Researcher: The target is a phosphopantetheine-binding protein from Xenorhabdus: QETSFARESYVAPEGEVEEQMAALWSALLGIGQVGRHDDFFALGGHSLRAIRLINLVQQHFAVHIELSRLFRHSTLTDFSRQVLLAVLTNEFNSDELNELVSTRGENYE

The starting nanobody, numbered sequentially along its chain, is: QVQLQESGGGLVQAGGSLRLSCAVSGITSGGYNAYWYRQAPGKQRELVAIIVLGSTTMYADSAKGRFTISRDNTKNTVYLQMDNLKPEDTAVYYCNARYLGTAYWGQGTQVTVSS

Predicted complex (target, then binder):
């Protein structure tokens, strides 16, 4: 009674950071569900996708996080912990926060 | 599909208070992080407040101690409580939600603080 990635054999994300991270991984990788023990690279995350993930994570959580953190902590739960630590230690990405990222030609249509 | 609607702006005397609301639809309340920005005439848009992971907040220096960002997950609404308002706070205030790495913006609500 197993389906593809939406199976009971996966272990669901635990807590808000993991839930948000799983949604990011799912959207980026084009897969249904991401379990907390799933490995980004085992799910088809190659280095270009890793760079994309870091950009998405930094925009989504407003934090600075090095790409090397993903390579060293590549499961959903481990990488989510890295992001949570960045949030809790106020490692916000000040360049992203202070840019007028959407003012030119994107200002609400 | 994702829509943000700001409300609660208006004219207020210096020293007064306003609470801005940002009603969010098209995404669930646990799936996005929220920001308030403001833009005064002739100035660049600037960050005012952040709420990330439901309860972690950060404020621009100009807002610290006077403004409080919060959210109500049952109403899927983000708030900015602005106290001790000053004429320098006059601006259009924008709600911003970041969902799946994409930024969504409201149309803004005008706040005018008279001396």
């Amino acid at each position: 009674q197993e389906t593809s990635f939406a199976r009971e054999s996966y272990v669901a994300p635990e807590g808000e950071v993991e839930e948000q991270m799983a949604a990011l991984w799912s959207a980026l990788l084009g897969i249904g569900q991401v379990g907390r023990h799933d490995d980004f690279f085992a799910l088809g995350g190659h280095s270009l996708r890793a760079i994309r993930l870091i950009n998405l994570v930094q925009q989504h959580f407003a934090v600075h996080i090095e790409l090397s953190r993903l390579f060293r902590h590549s499961t959903l739960t481990d990488f989510s912990r890295q992001v949570l630590l960045a949030v809790l230690t106020n490692e916000f990405n000040s360049d992203e926060l202070n840019e007028l990222v959407s003012t030119r030609g994107e200002n609400y249509e | 599909q994702v829509q943000l609607q700001e409300s609660g702006g208006g004219l207020v005397q210096a020293g007064g208070s306003l609470r801005l609301s940002c009603a969010v639809s098209g995404i669930t309340s646990g799936g996005y992080n929220a920001y308030w920005y403001r833009q005064a005439p002739g100035k660049q848009r600037e960050l005012v407040a952040i709420i990330v992971l439901g309860s972690t907040t950060m404020y621009a220096d100009s807002a610290k101690g006077r403004f409080t960002i919060s959210r109500d997950n049952t109403k899927n609404t983000v708030y900015l409580q602005m106290d001790n308002l000053k004429p320098e706070d006059t601006a259009v205030y924008y709600c911003n939600a970041r969902y799946l790495g994409t930024a969504y913006w409201g149309q803004g609500t005008q706040v005018t603080v008279s001396s």

Modeller: The structures and binding effects here are model predictions, so experiments might show something different.

Researcher: The first round changes the binder's serine 29 to tyrosine, glycine 30 to arginine and glycine 101 to leucine. What happens?

Modeller: The variant is predicted to bind far better and becomes the working design. Arg30 keeps a backbone hydrogen bond to target Gln20, adding packing against Glu16 and a salt bridge to Glu19. Leu101 rests on target Ala27 and Leu56, where glycine only skimmed the surface, while Tyr29 just grazes target Glu16. The pose shifts, and binder Tyr35 and Tyr37 reach target Val101. No single change can take the credit.

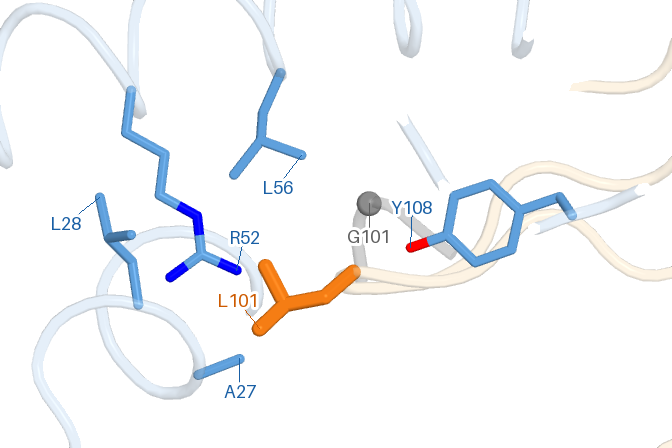
Glycine 101 to leucine, with the old residue gray, the new one orange and target residues, including Ala27 and Leu56, blue. These views use one predicted model apiece and draw its polar contacts as dashes; the text goes by what most predictions agree on, which may be fewer bonds.

Researcher: What about returning arginine 30 and leucine 101 to glycine, while changing threonine 102 to valine?

Modeller: That is expected to reduce affinity greatly. Position 30 loses its hold on target Glu16, Glu19 and Gln20, and position 101 trades its packing for a backbone hydrogen bond to target His60. Val102 finds no lasting partner, and the shifted pose loses contacts with target Val101.

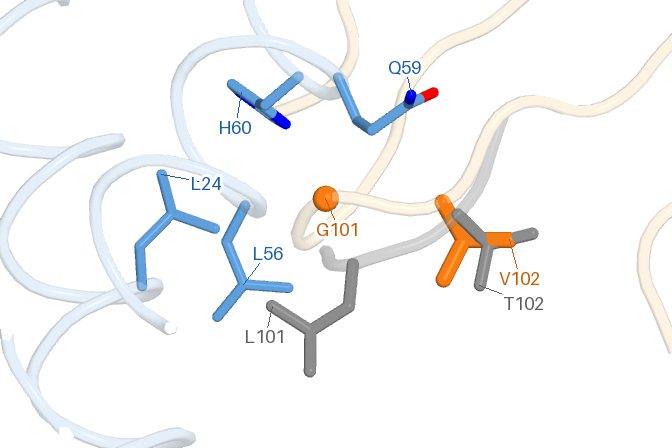
Leucine 101 to glycine and threonine 102 to valine, with target Leu24, Leu56 and His60.

Researcher: And tyrosine 35 to leucine, leucine 53 to histidine and leucine 100 to isoleucine?

Modeller: Binding is far less likely, by the model. In the working design, Tyr35 hydrogen-bonds to the target's backbone at Gln59 and His60, Leu53 lies against target Glu16, Val17 and Phe61, and Leu100 meets target Ala23. The variant has no reliable pose, so the cause stays unresolved.

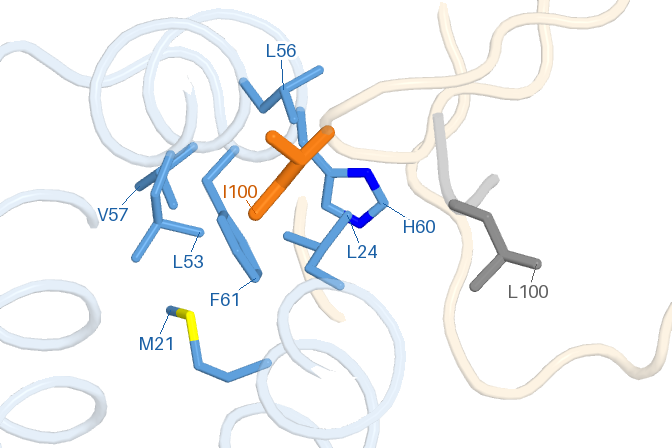
Leucine 100 to isoleucine, overlaid on the earlier pose near target Leu24 and His60.

Researcher: How does leucine 53 to aspartate fare alone?

Modeller: It is predicted to bind much worse. Aspartate still touches target Val17 but loses Glu16 and Phe61, and the pose shifts. A carboxylate probably suits neither this hydrophobic patch nor the neighbouring glutamate.

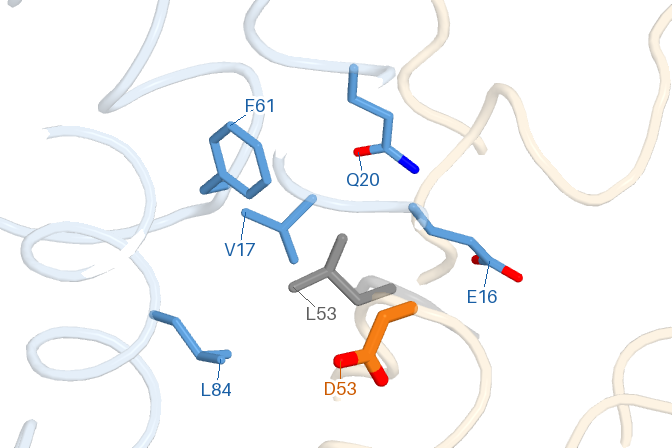
Leucine 53 to aspartate, with target Glu16, Val17 and Phe61.

Researcher: Suppose we change tyrosine 35 to proline and tyrosine 99 to arginine.

Modeller: The pair is expected to reduce affinity. The binder docks differently, with Pro35 against target Phe92 in place of tyrosine's contacts with Gln59, His60 and Val101. Position 99 goes from grazing target His60 to grazing Ala62 and Glu91.

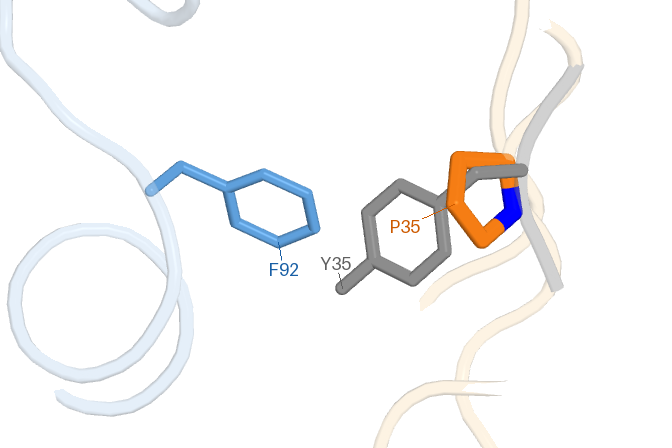
Tyrosine 35 to proline, with target Phe92.

Researcher: What does tyrosine 99 to serine do?

Modeller: By the model, it makes binding far less likely. Tyr99 only brushes target His60, so contacts don't explain why the variant cannot be placed with confidence. The ring may support the binder's own CDR3 loop.

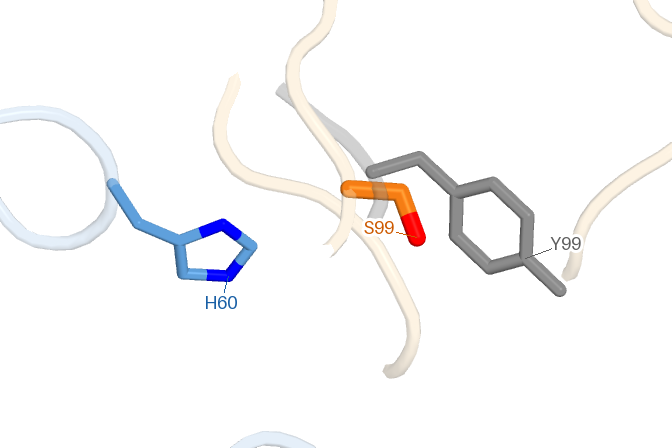
Tyrosine 99 to serine, overlaid on the earlier pose near target His60.

Researcher: And threonine 102 to arginine?

Modeller: Predicted binding is much worse. Threonine makes only glancing contact with target Tyr108, and the arginine variant has no dependable pose. Again, the contacts offer little explanation.

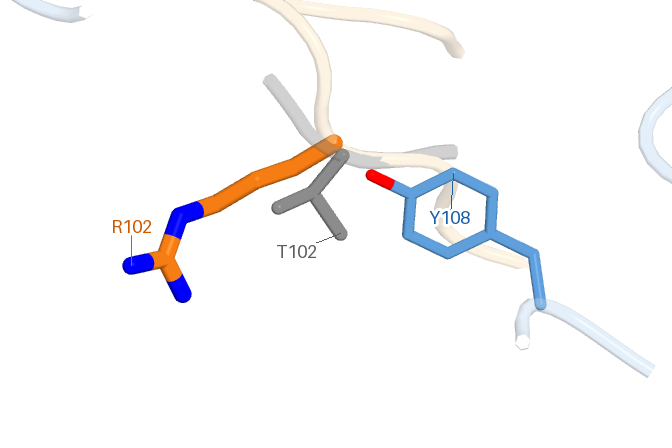
Threonine 102 to arginine, overlaid on the earlier pose near target Tyr108.

Researcher: The next round changes arginine 98 to valine.

Modeller: A large reduction in affinity is expected. Arg98 lies against target His60 and hydrogen-bonds to the target's backbone at Gln59 and Val101. Valine scarcely reaches His60, and the pose shifts. Its side chain cannot donate hydrogen bonds and is probably too short here.

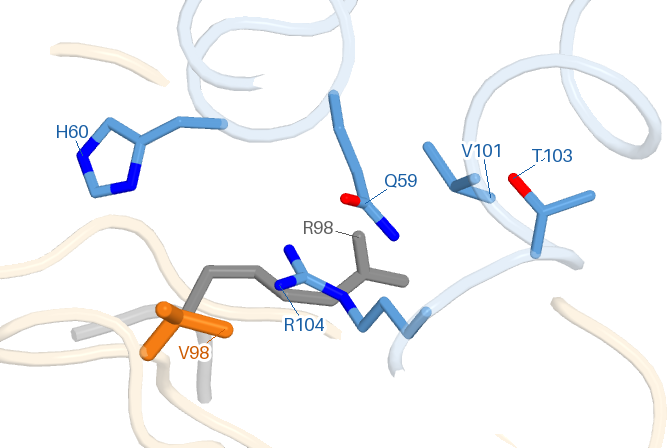
Arginine 98 to valine, with target Gln59, His60 and Val101.

Researcher: How about asparagine 33 to tyrosine?

Modeller: That variant is predicted to bind far worse. Asn33 links target Gln20 and His60 through hydrogen bonds, whereas tyrosine yields no trustworthy pose. The ring may be too large for a site that fits a small amide.

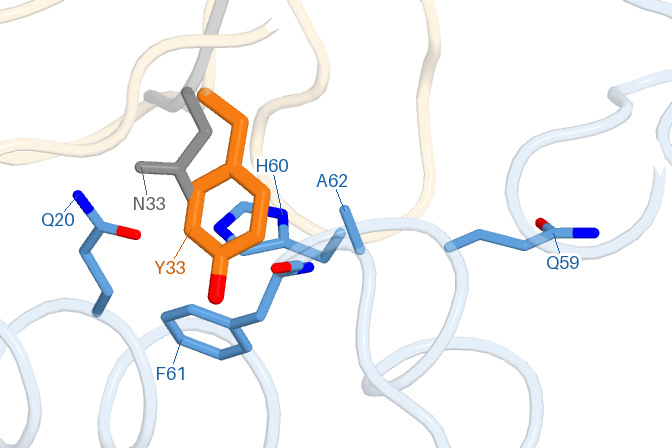
Asparagine 33 to tyrosine, overlaid on the earlier pose near target Gln20 and His60.

Researcher: What comes of tyrosine 35 to phenylalanine?

Modeller: It is expected to enhance affinity, and it joins the working design. The hydrogen bonds to the target's backbone at Gln59 and His60 go, but the ring stays on target Val101, and binder Trp105 gains packing against target Thr103. The ring seems to be what matters; the hydroxyl may not have repaid the cost of shedding water.

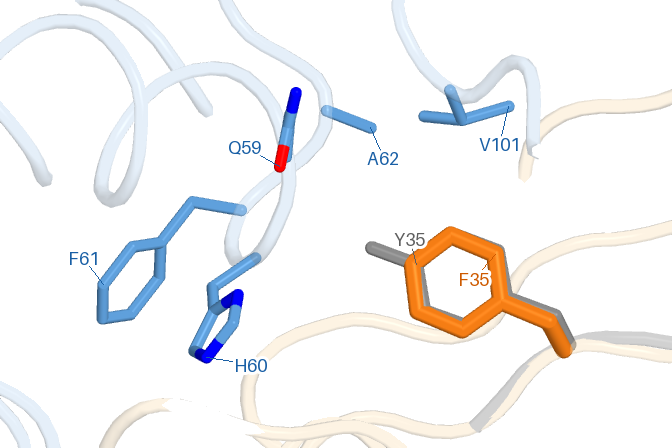
Tyrosine 35 to phenylalanine, with target Gln59, His60 and Val101.

Researcher: And glycine 31 to proline?

Modeller: The model finds this much less likely to bind. Gly31 hardly touches target Gln20, yet the variant has no reliable placement. Contacts don't account for that, though proline could restrict a backbone shape that CDR1 needs.

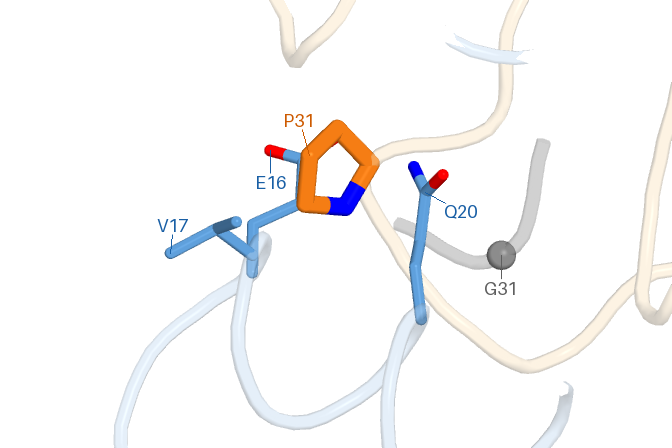
Glycine 31 to proline, overlaid on the earlier pose near target Glu16 and Gln20.

Researcher: What about asparagine 33 to glutamine?

Modeller: It is predicted to bind far worse. Asparagine's hydrogen bonds to target Gln20 and His60 give way to an uncertain pose. Glutamine carries the same amide one carbon farther out, which suggests, along with the tyrosine result, that exact reach matters.

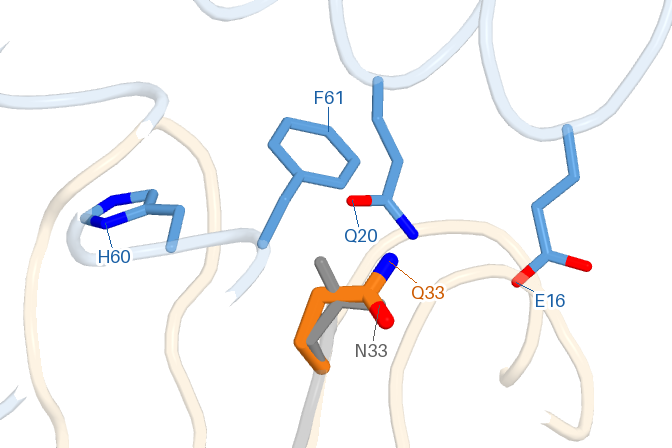
Asparagine 33 to glutamine, overlaid on the earlier pose near target Gln20 and His60.

Researcher: Suppose we change methionine 58 to lysine and alanine 103 to serine.

Modeller: Together they are predicted to bind better, and both enter the working design. Lys58 keeps methionine's packing against target Leu97 but not Ala62. Ser103 lightly touches target Tyr108, where alanine had no steady partner. These small differences don't explain the gain or show which change is responsible.

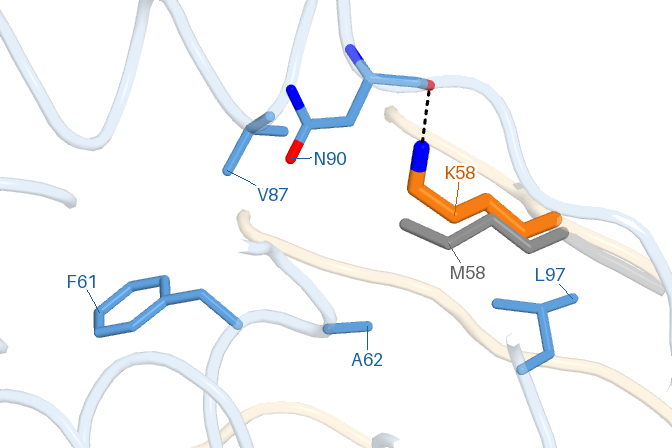
Methionine 58 to lysine, with target Ala62, Val87 and Leu97.

Researcher: How do asparagine 33 to aspartate, leucine 53 to aspartate and threonine 102 to valine fare?

Modeller: They are expected to reduce affinity sharply. No convincing pose emerges. The changes disturb the residues holding target Gln20, His60 and the Val17 patch, while Thr102 had only faint contacts. Asp53 was already unfavorable alone, so the other two cannot be judged separately.

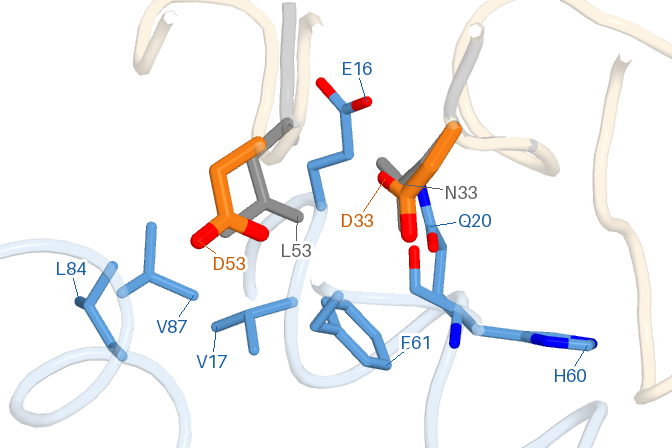
Leucine 53 and asparagine 33 to aspartate, overlaid on the earlier pose near target Glu16, Gln20 and Phe61.

Researcher: And arginine 98 to glutamine?

Modeller: Binding is less likely, by the model. Gln98 stays against target His60 and adds a backbone hydrogen bond to it, but loses the bond to target Val101. Binder Tyr37 also lets go of target Val101 and Thr103. Keeping the histidine contact may be why glutamine costs less than valine did.

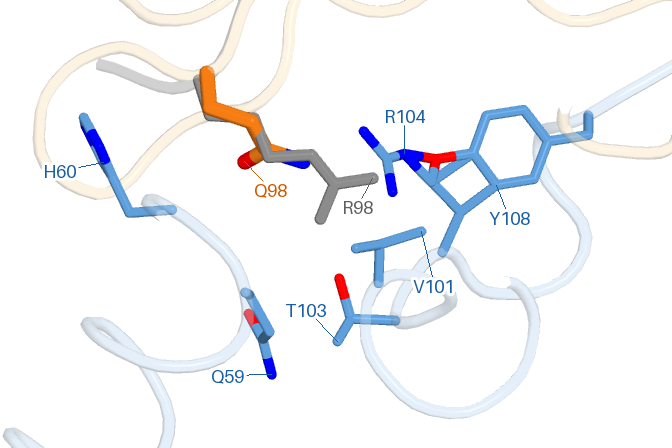
Arginine 98 to glutamine, with target His60, Val101 and Thr103.

Researcher: What happens with phenylalanine 35 to leucine and leucine 100 to lysine?

Modeller: The variant is predicted to bind much worse, and its pose is uncertain. Phe35 had covered target Val101, and Leu100 had rested on target Ala23 and Ala27. Losing the ring, bringing a charge to those alanines, or both could be responsible.

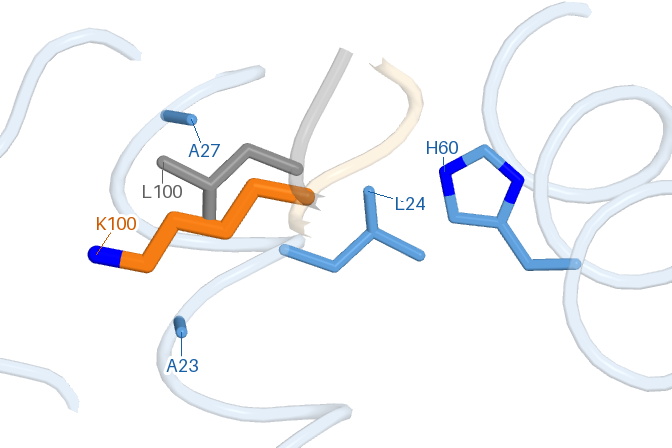
Leucine 100 to lysine, overlaid on the earlier pose near target Ala23, Leu24 and Ala27.

Researcher: How about leucine 53 to glutamine, leucine 101 to aspartate and serine 103 to asparagine?

Modeller: These are expected to reduce affinity greatly. Gln53 keeps target Val17 but loses Glu16 and Phe61. Asp101 meets target Leu56 instead of Ala27 and Leu28, and Asn103 merely brushes target Thr103. Polar groups on two hydrophobic patches are a plausible cause.

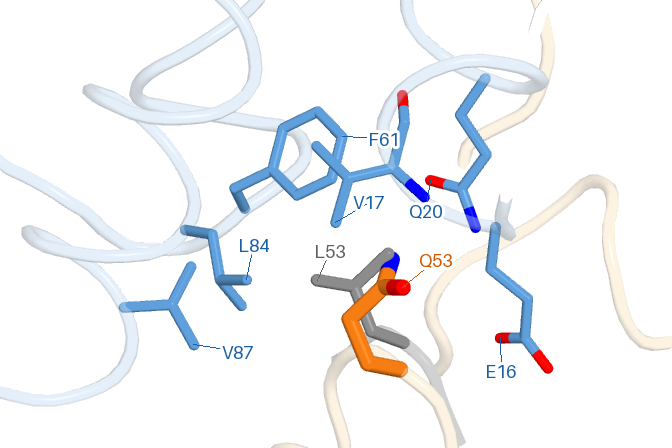
Leucine 53 to glutamine, with target Glu16, Val17 and Phe61.

Researcher: And arginine 30 to asparagine, asparagine 33 to lysine and leucine 53 to glutamine?

Modeller: By the model, that is far less likely to bind. It replaces the side chains that pair with target Glu19, bridge target Gln20 and His60, and cover target Phe61. Without a reliable pose, their effects cannot be separated.

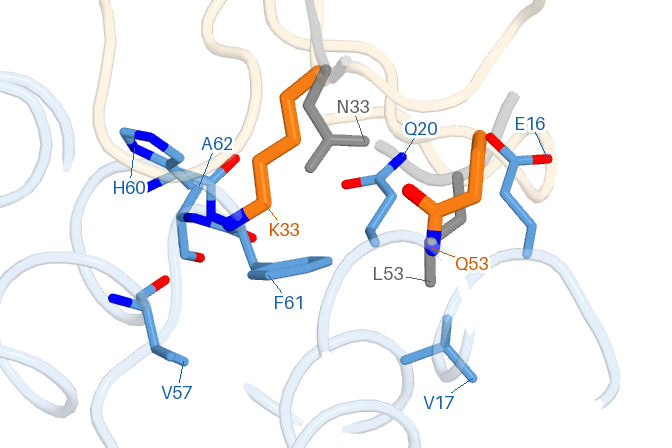
Asparagine 33 to lysine and leucine 53 to glutamine, overlaid on the earlier pose near target Gln20, His60 and Phe61.

Researcher: Which design comes out best overall?

Modeller: The working design with Tyr29, Arg30, Phe35, Lys58, Leu101 and Ser103. It is predicted to bind far better than the start, with a confidently modelled interface: QVQLQESGGGLVQAGGSLRLSCAVSGITYRGYNAFWYRQAPGKQRELVAIIVLGSTTKYADSAKGRFTISRDNTKNTVYLQMDNLKPEDTAVYYCNARYLLTSYWGQGTQVTVSS

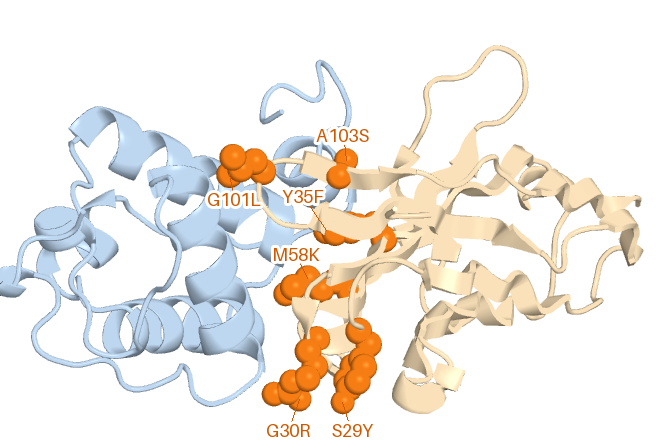
The final complex, with the target pale blue, the binder pale orange and side chains that differ from the start as orange spheres.

Researcher: What does this target want from a binder?

Modeller: The predictions favor a precise polar centre surrounded by hydrophobic packing. At the centre, the binder's short Asn33 amide bridges target Gln20 and His60, and its long Arg98 lies on that histidine while reaching the backbone of target Val101. Around them, the favored binder has Leu53 on target Val17 and Phe61, an aromatic ring at 35, preferably phenylalanine, on target Val101, and leucines at 100 and 101 on target Ala23, Ala27 and Leu28. Binder Arg30 complements the target's acidic Glu16 and Glu19. Support for binder positions 30, 100 and 101, as for Lys58 and Ser103, comes only from combined changes.

The predictions argue against polar or charged replacements for those leucines, a larger side chain at 33 and a shorter one at 98. They also disfavor proline at 31, serine at 99 and arginine at 102, so a binder residue with little target contact is not necessarily free to change.